The target is a helix-turn-helix domain-containing protein from Xanthomonas oryzae.

Target sequence: MGRPAKPLVVSADDRVQLESMARSQSLPAALSRRAQMILRMADGEPQTAIAHRYGVSRPTVTLWRTRYRERGIAGLHNELKPGRPRTTR

Starting nanobody, numbered sequentially along the chain: QVQLVETGGGLVQTGGSLRLSCKASGRTSGIKTMGWFRQAPGKERDFVAKIIWALRITTYADSVKGRFTISRDNASNMVYLLMNNLKPEDTAVYYCAAAVKFLWDSNDEKDFDYWGQGTQVTVSS

Folding the sequences together gives this model.
Amino acid sequence: MGRPAKPLVVSADDRVQLESMARSQSLPAALSRRAQMILRMADGEPQTAIAHRYGVSRPTVTLWRTRYRERGIAGLHNELKPGRPRTTR
Amino acid sequence: QVQLVETGGGLVQTGGSLRLSCKASGRTSGIKTMGWFRQAPGKERDFVAKIIWALRITTYADSVKGRFTISRDNASNMVYLLMNNLKPEDTAVYYCAAAVKFLWDSNDEKDFDYWGQGTQVTVSS
């Protein structure tokens, strides 16, 4: 049995924006899902439970918590990352 | 209930730079997207740039990409348009606009809910 998680600290202003993102039909589904994860962490849901709920790894949930803590809501958007050149086809 | 006020317009020579500012006041917590449009005499109002506020994701019209930069200031509800390498065809009234939706794919002026009064930018030869 895991220990109860400490709630993630989310400001009232950020919570309003995250709730709007979570319900948005105009954002990519991945961004809406990440906003939902942050809100659940703010409500104290353990990261393992969140990983199960969204069908992702625990490190993935930890990534979004960390990104949020470091950069706020803007951290939830994937930055363009250099990819390896495709060598097949 | 949202007021947008533009400043920073003026006369500048070709190749010069200006920075426009837009201050949002009132019930600003619902704003999701802010942007800039411009209207030259006798022409339709054209999209220039937008920023999805909380995400800081920016989009530019092709005609200004690489020359103009939209940005925001967390502390002051300010949006800026830095305009470099200005050309006579950039001459227009520039309008700040705001939307209560995340405008991920739309640059259409009809999707913006609030508008400033505009500031004149004139680029001389």

All structures and effects on binding described here were predicted by computer, not measured.

## Candidate 1: K32A

K32A probably brought a gain in affinity, according to the prediction. In CDR1, K32 had only grazed the target's Q17 and S20. Alanine made no steady contact, but the neighbouring binder residue I31 gained a backbone hydrogen bond to Q17. Removing a long, charged side chain may have let the loop settle against that helix. The edit was kept.

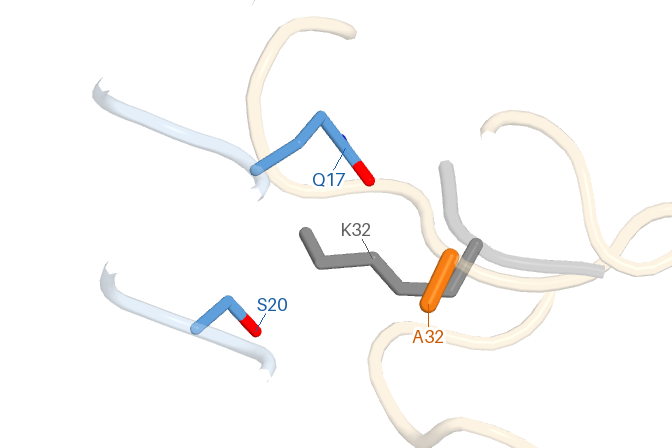
K32A near target Q17 and S20, with the old side chain gray, the new one orange and the target's residues blue. Throughout, dashed lines are the polar contacts of just the one model drawn; some don't hold up in repeat predictions, and the text doesn't count them.

## Candidate 2: F102Y

In predicted binding, F102Y was a step backward from the best design so far. F102, in CDR3, had packed against target S20, M21 and L27, with a backbone hydrogen bond to S26. Tyrosine retained the packing and hydrogen-bonded to Q17, but lost the S26 bond. Accommodating the hydroxyl may have pulled the residue out of position. F102 stayed.

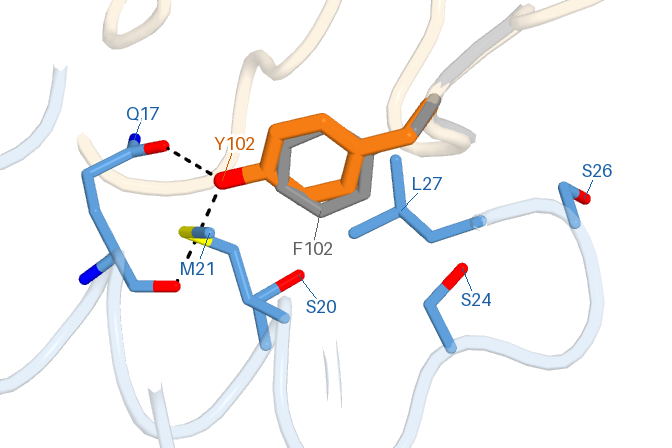
F102Y among target Q17, S20, M21, S26 and L27.

## Candidate 3: I31F, L55M, R56M

The verdict on I31F, L55M and R56M together was a severely impaired binder in the model. Previously, I31 had bonded to target Q17, L55 had packed against M21, L31 and I73, and R56 had brushed A74. The variant could not be placed reliably, leaving no new contacts to explain its rejection.

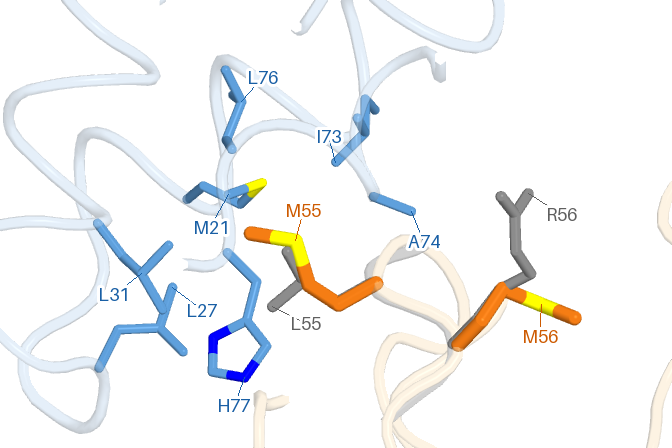
L55M and R56M overlaid on the earlier pose, near target M21, L31, I73 and A74.

## Candidate 4: S29H, A54D, F102Y

With S29H, A54D and F102Y, predicted binding moved sharply downward. No trustworthy pose emerged. S29 had made a backbone hydrogen bond to target Q17, while A54 had rested against Q17 and I73, where a charge could be costly to bury. F102Y had already been unfavorable alone, so blame could not be assigned to the aspartate.

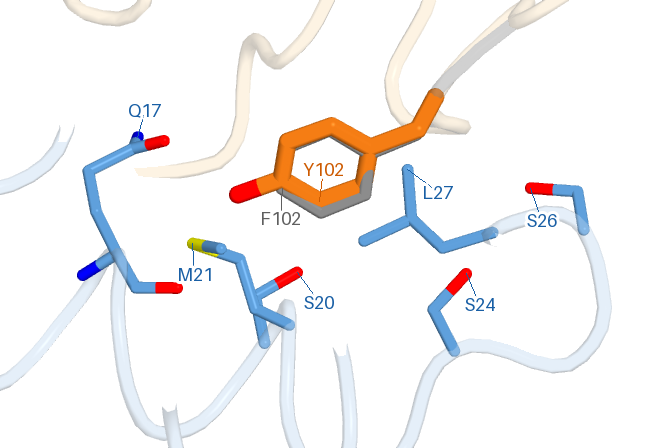
F102Y overlaid on the earlier pose, near target Q17, S20, M21 and L27.

## Candidate 5: W53L, V100F, D108S

When W53L, V100F and D108S were combined, predicted binding improved. None of the original residues had steadily touched the target, and afterward only F100 did so, lightly, at S20. These contacts hardly explained the gain, which may have come from the shape of CDR2 or CDR3. All three edits were carried forward with K32A.

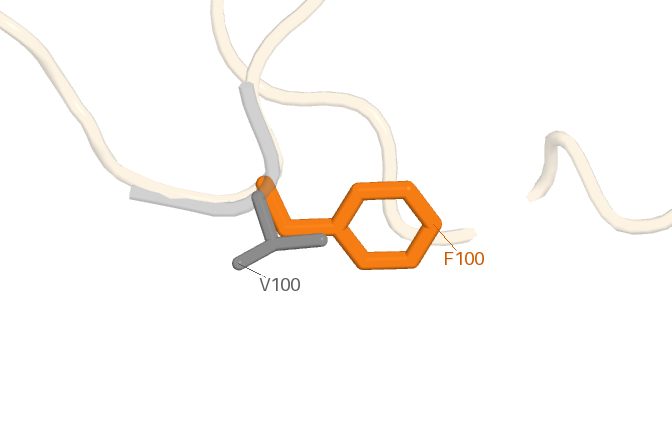
V100F, with no target residue close enough to be drawn.

## Candidate 6: W104Y

W104Y probably made no real difference to modelled affinity. In CDR3, W104 had covered target L27, P28, L31 and H77, and tyrosine reached all but H77. Elsewhere, binder L55 picked up L27 and I31 lost its bond to Q17. A smaller aromatic ring seemed adequate for this largely nonpolar patch, but W104 was retained.

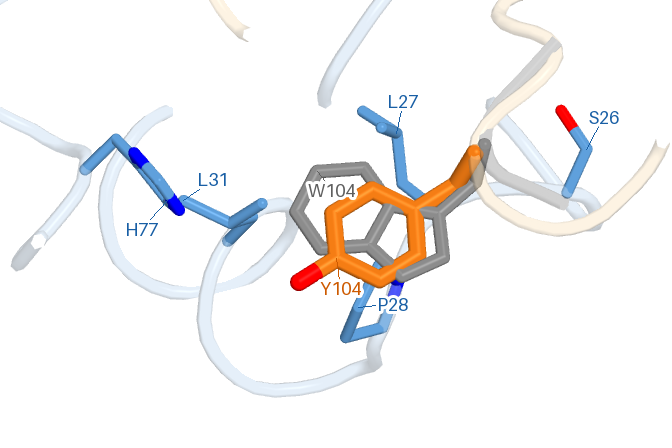
W104Y beside target L27, P28, L31 and H77.

## Candidate 7: T58Y, T59W, W104M

T58Y, T59W and W104M were predicted to bind less well than the best design so far. Neither threonine had made steady contact. In a shifted pose, Y58 met target K81, while W59 packed against P82, R84 and P85 and hydrogen-bonded to the G83 backbone. M104, however, held only L27. The new contacts near the target's C-terminus apparently did not make up for the shift and the reduced coverage at position 104, and the edits were dropped.

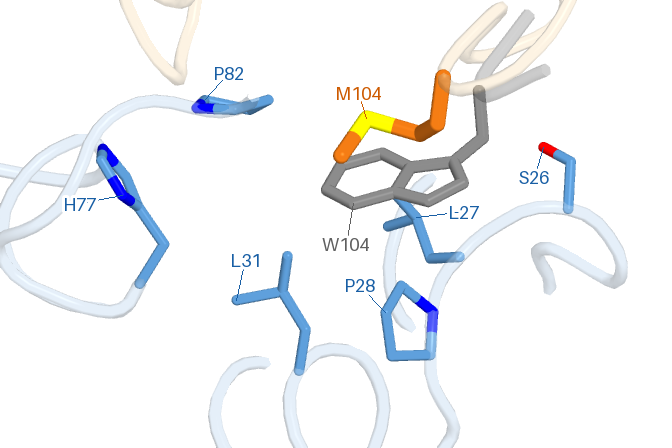
W104M with target L27, P28, L31, H77 and P82.

## Candidate 8: S29E, A54F, W104S

For S29E, A54F and W104S, the computed verdict was a much poorer binder. There was no dependable pose to inspect. A54 had sat close against target Q17 and I73, with a backbone-to-backbone hydrogen bond to A74, so phenylalanine may not have fitted. Serine would also have removed most of W104's packing surface.

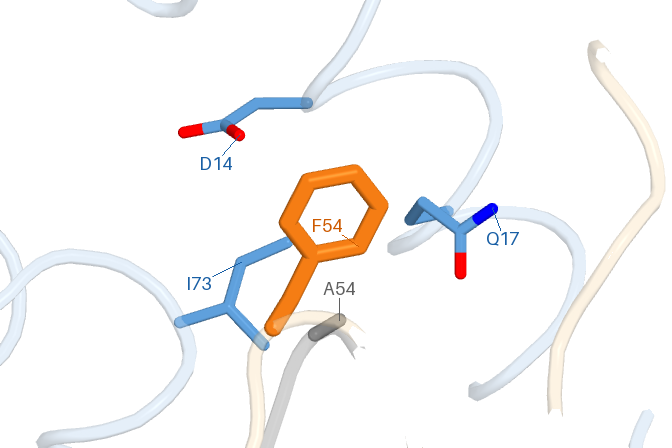
A54F overlaid on the earlier pose, near target D14, Q17 and I73.

## Candidate 9: G30F, R56Y, F102N

G30F, R56Y and F102N sent expected binding steeply down. G30 had skimmed target V16 and Q17, and R56 had packed against A74. With no convincing pose, the cause remained open, although a small, polar asparagine seemed ill suited to replace F102's ring against M21 and L27.

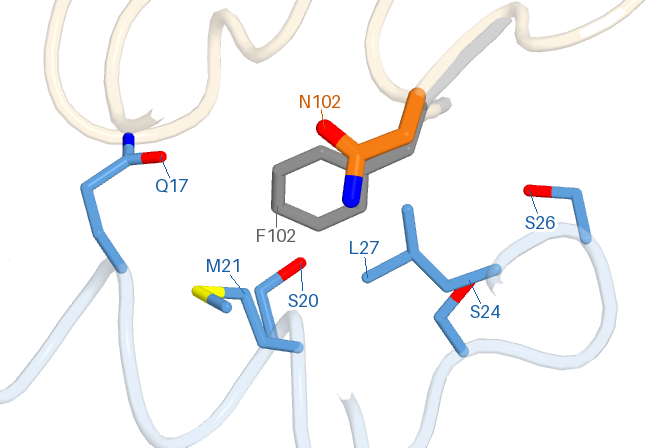
F102N overlaid on the earlier pose, near target S20, M21, S26 and L27.

## Candidate 10: S29E

With S29E alone, predicted binding worsened. Serine's backbone hydrogen bond to target Q17 disappeared, and glutamate made no steady contact. Binder I31 also lost its bond to Q17, while A54 lost its Q17 packing and its bond to A74. The longer, charged side chain seemed to unsettle both CDR1 and CDR2, and S29 stayed.

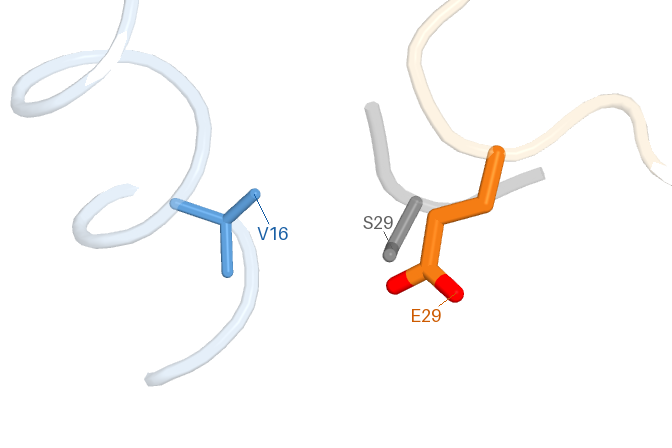
S29E near target V16.

## Candidate 11: S29N, L55F, F102H

The prediction for S29N, L55F and F102H was a large loss in affinity. The edits touched the bond to target Q17 and both of the nonpolar side chains that had pressed on M21. The model could not settle on a binding position, so their separate effects were unknown.

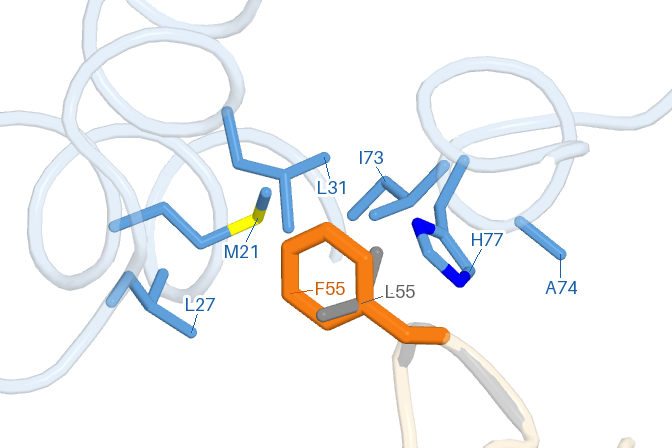
L55F overlaid on the earlier pose, near target M21, L31 and I73.

## Candidate 12: A54R, L55I, W104L

A54R, L55I and W104L fell far behind the best design so far in predicted binding. Again, no reliable pose was found. Arginine may have crowded the close approach to target I73 and A74, while the other edits reshaped the side chains that had shared target L31.

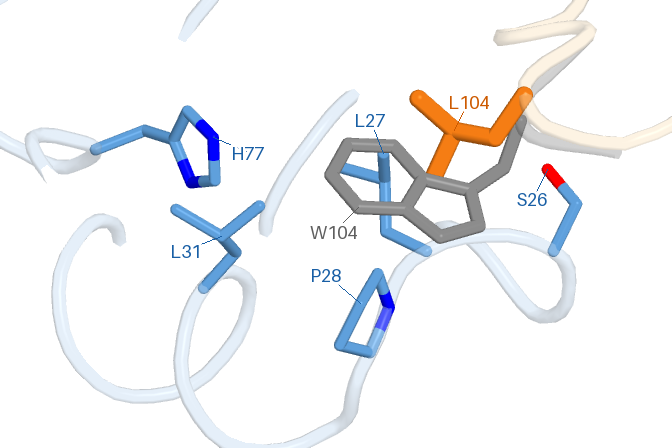
W104L overlaid on the earlier pose, near target L27, P28, L31 and H77.

## Candidate 13: G30N, L55I, R56K

G30N, L55I and R56K were judged computationally to give a badly weakened binder. N30 grazed target V16 but no longer Q17, and K56 lacked arginine's contact with A74. I55 packed against H77 instead of M21, L31 and I73. Isoleucine branches closer to the backbone than leucine and may have fitted that hydrophobic patch poorly, though this edit was not isolated.

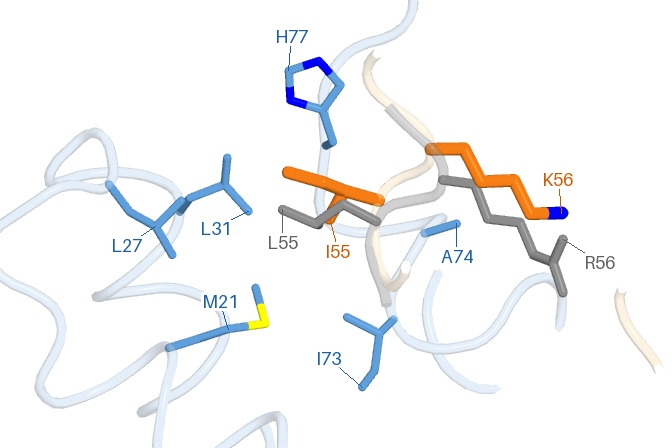
L55I and R56K with target M21, L31, I73, A74 and H77.

## Candidate 14: A32T, L55G, R56Y

Under A32T, L55G and R56Y, the direction of predicted binding was strongly downward. A32 had lightly touched target Q17, and R56 had leaned on A74. The variant's placement was too uncertain to read, but glycine would have left nothing to fill L55's space against M21, L31 and I73.

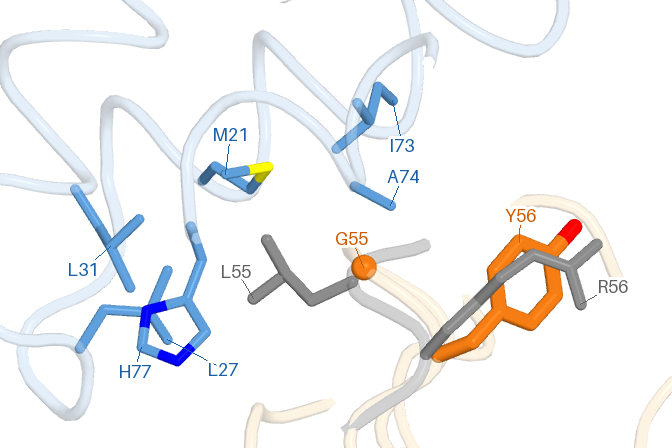
L55G and R56Y overlaid on the earlier pose, near target M21, L31, I73 and A74.

## Candidate 15: I57S

Following I57S, modelled binding declined. In CDR2, isoleucine had packed against target H77, which serine only brushed. Binder L55 also lost its packing against M21, L31 and I73, suggesting that I57 helped hold the loop in place. The edit was discarded.

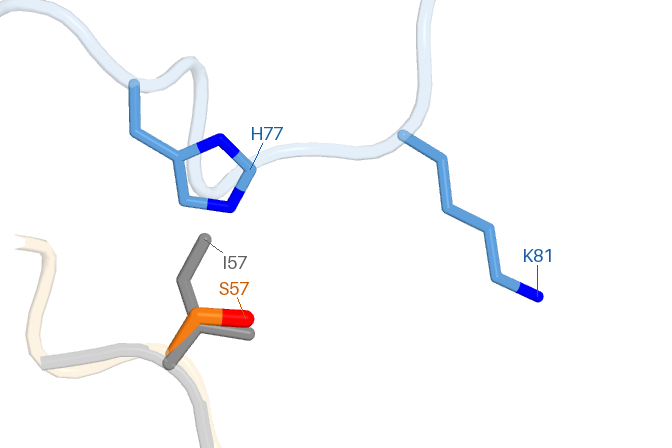
I57S beside target H77 and K81.

## Candidate 16: I57F, T58R, W104F

I57F, T58R and W104F probably cost a great deal of affinity, going by the prediction. T58 had made no steady contact, but I57 and W104 had both packed against target H77, and changing them together may have disrupted that fit. No credible pose was available to check this.

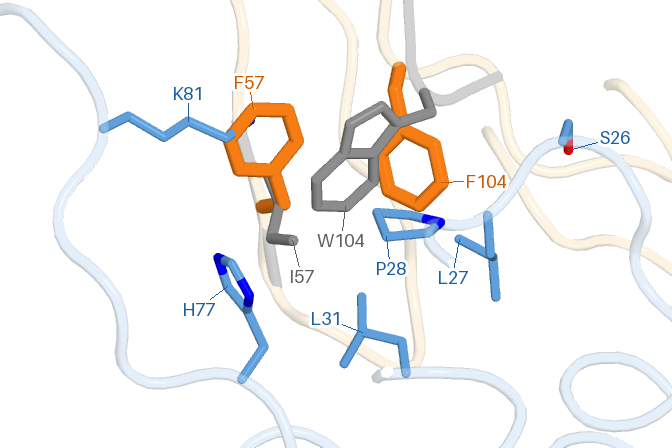
W104F and I57F overlaid on the earlier pose, near target L27, P28, L31 and H77.

## Candidate 17: L55F

In computed binding, L55F was a long step back from the best design so far. This edit alone left the nanobody without a reliable pose. Leucine had nestled against target M21, L31 and I73, where a bulkier, rigid ring presumably did not fit. It could also have accounted for the result of candidate 11.

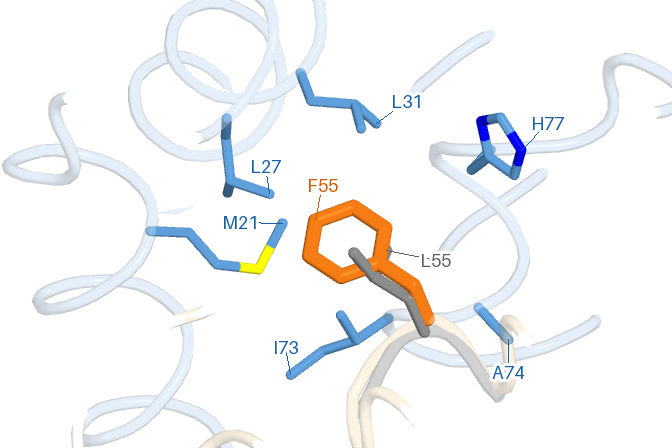
L55F overlaid on the earlier pose, near target M21, L27, L31 and I73.

## The resulting design

The best design overall was candidate 5, carrying K32A, W53L, V100F and D108S. It was predicted to bind far better than the starting nanobody, with moderate confidence in its interface.

Final sequence: QVQLVETGGGLVQTGGSLRLSCKASGRTSGIATMGWFRQAPGKERDFVAKIILALRITTYADSVKGRFTISRDNASNMVYLLMNNLKPEDTAVYYCAAAFKFLWDSNSEKDFDYWGQGTQVTVSS

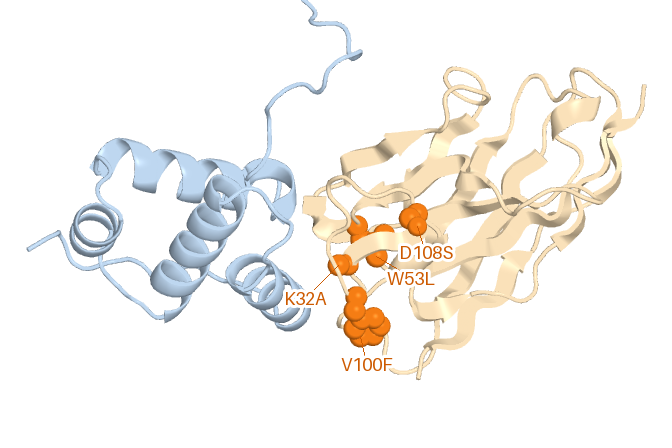
The final complex, with the target pale blue, the binder pale orange and side chains that differ from the start as orange spheres.

## What the target wants

The predictions favored well-fitted nonpolar side chains at the center of the interface. In CDR2, that meant leucine at 55 against the target's helical residues M21, L31 and I73, supported by isoleucine at 57 on H77. In CDR3, it meant phenylalanine at 102 against S20, M21 and L27, with its backbone bond to S26, and tryptophan or tyrosine at 104 over L27, P28 and L31.

Around target Q17, the favored design had small residues: S29 and A32 in CDR1 and A54 in CDR2. Backbone hydrogen bonds ran from binder S29 and I31 to Q17, and from A54 to target A74, against which R56 also packed. Edits to A54 and R56 were only tried in combinations, so their requirements remained less certain.

The predictions argued against glutamate at 29, phenylalanine at 55, serine at 57 and tyrosine at 102, each unfavorable alone. They favored preserving the central contacts and varying nearby positions that scarcely touched the target, which was where both gains arose.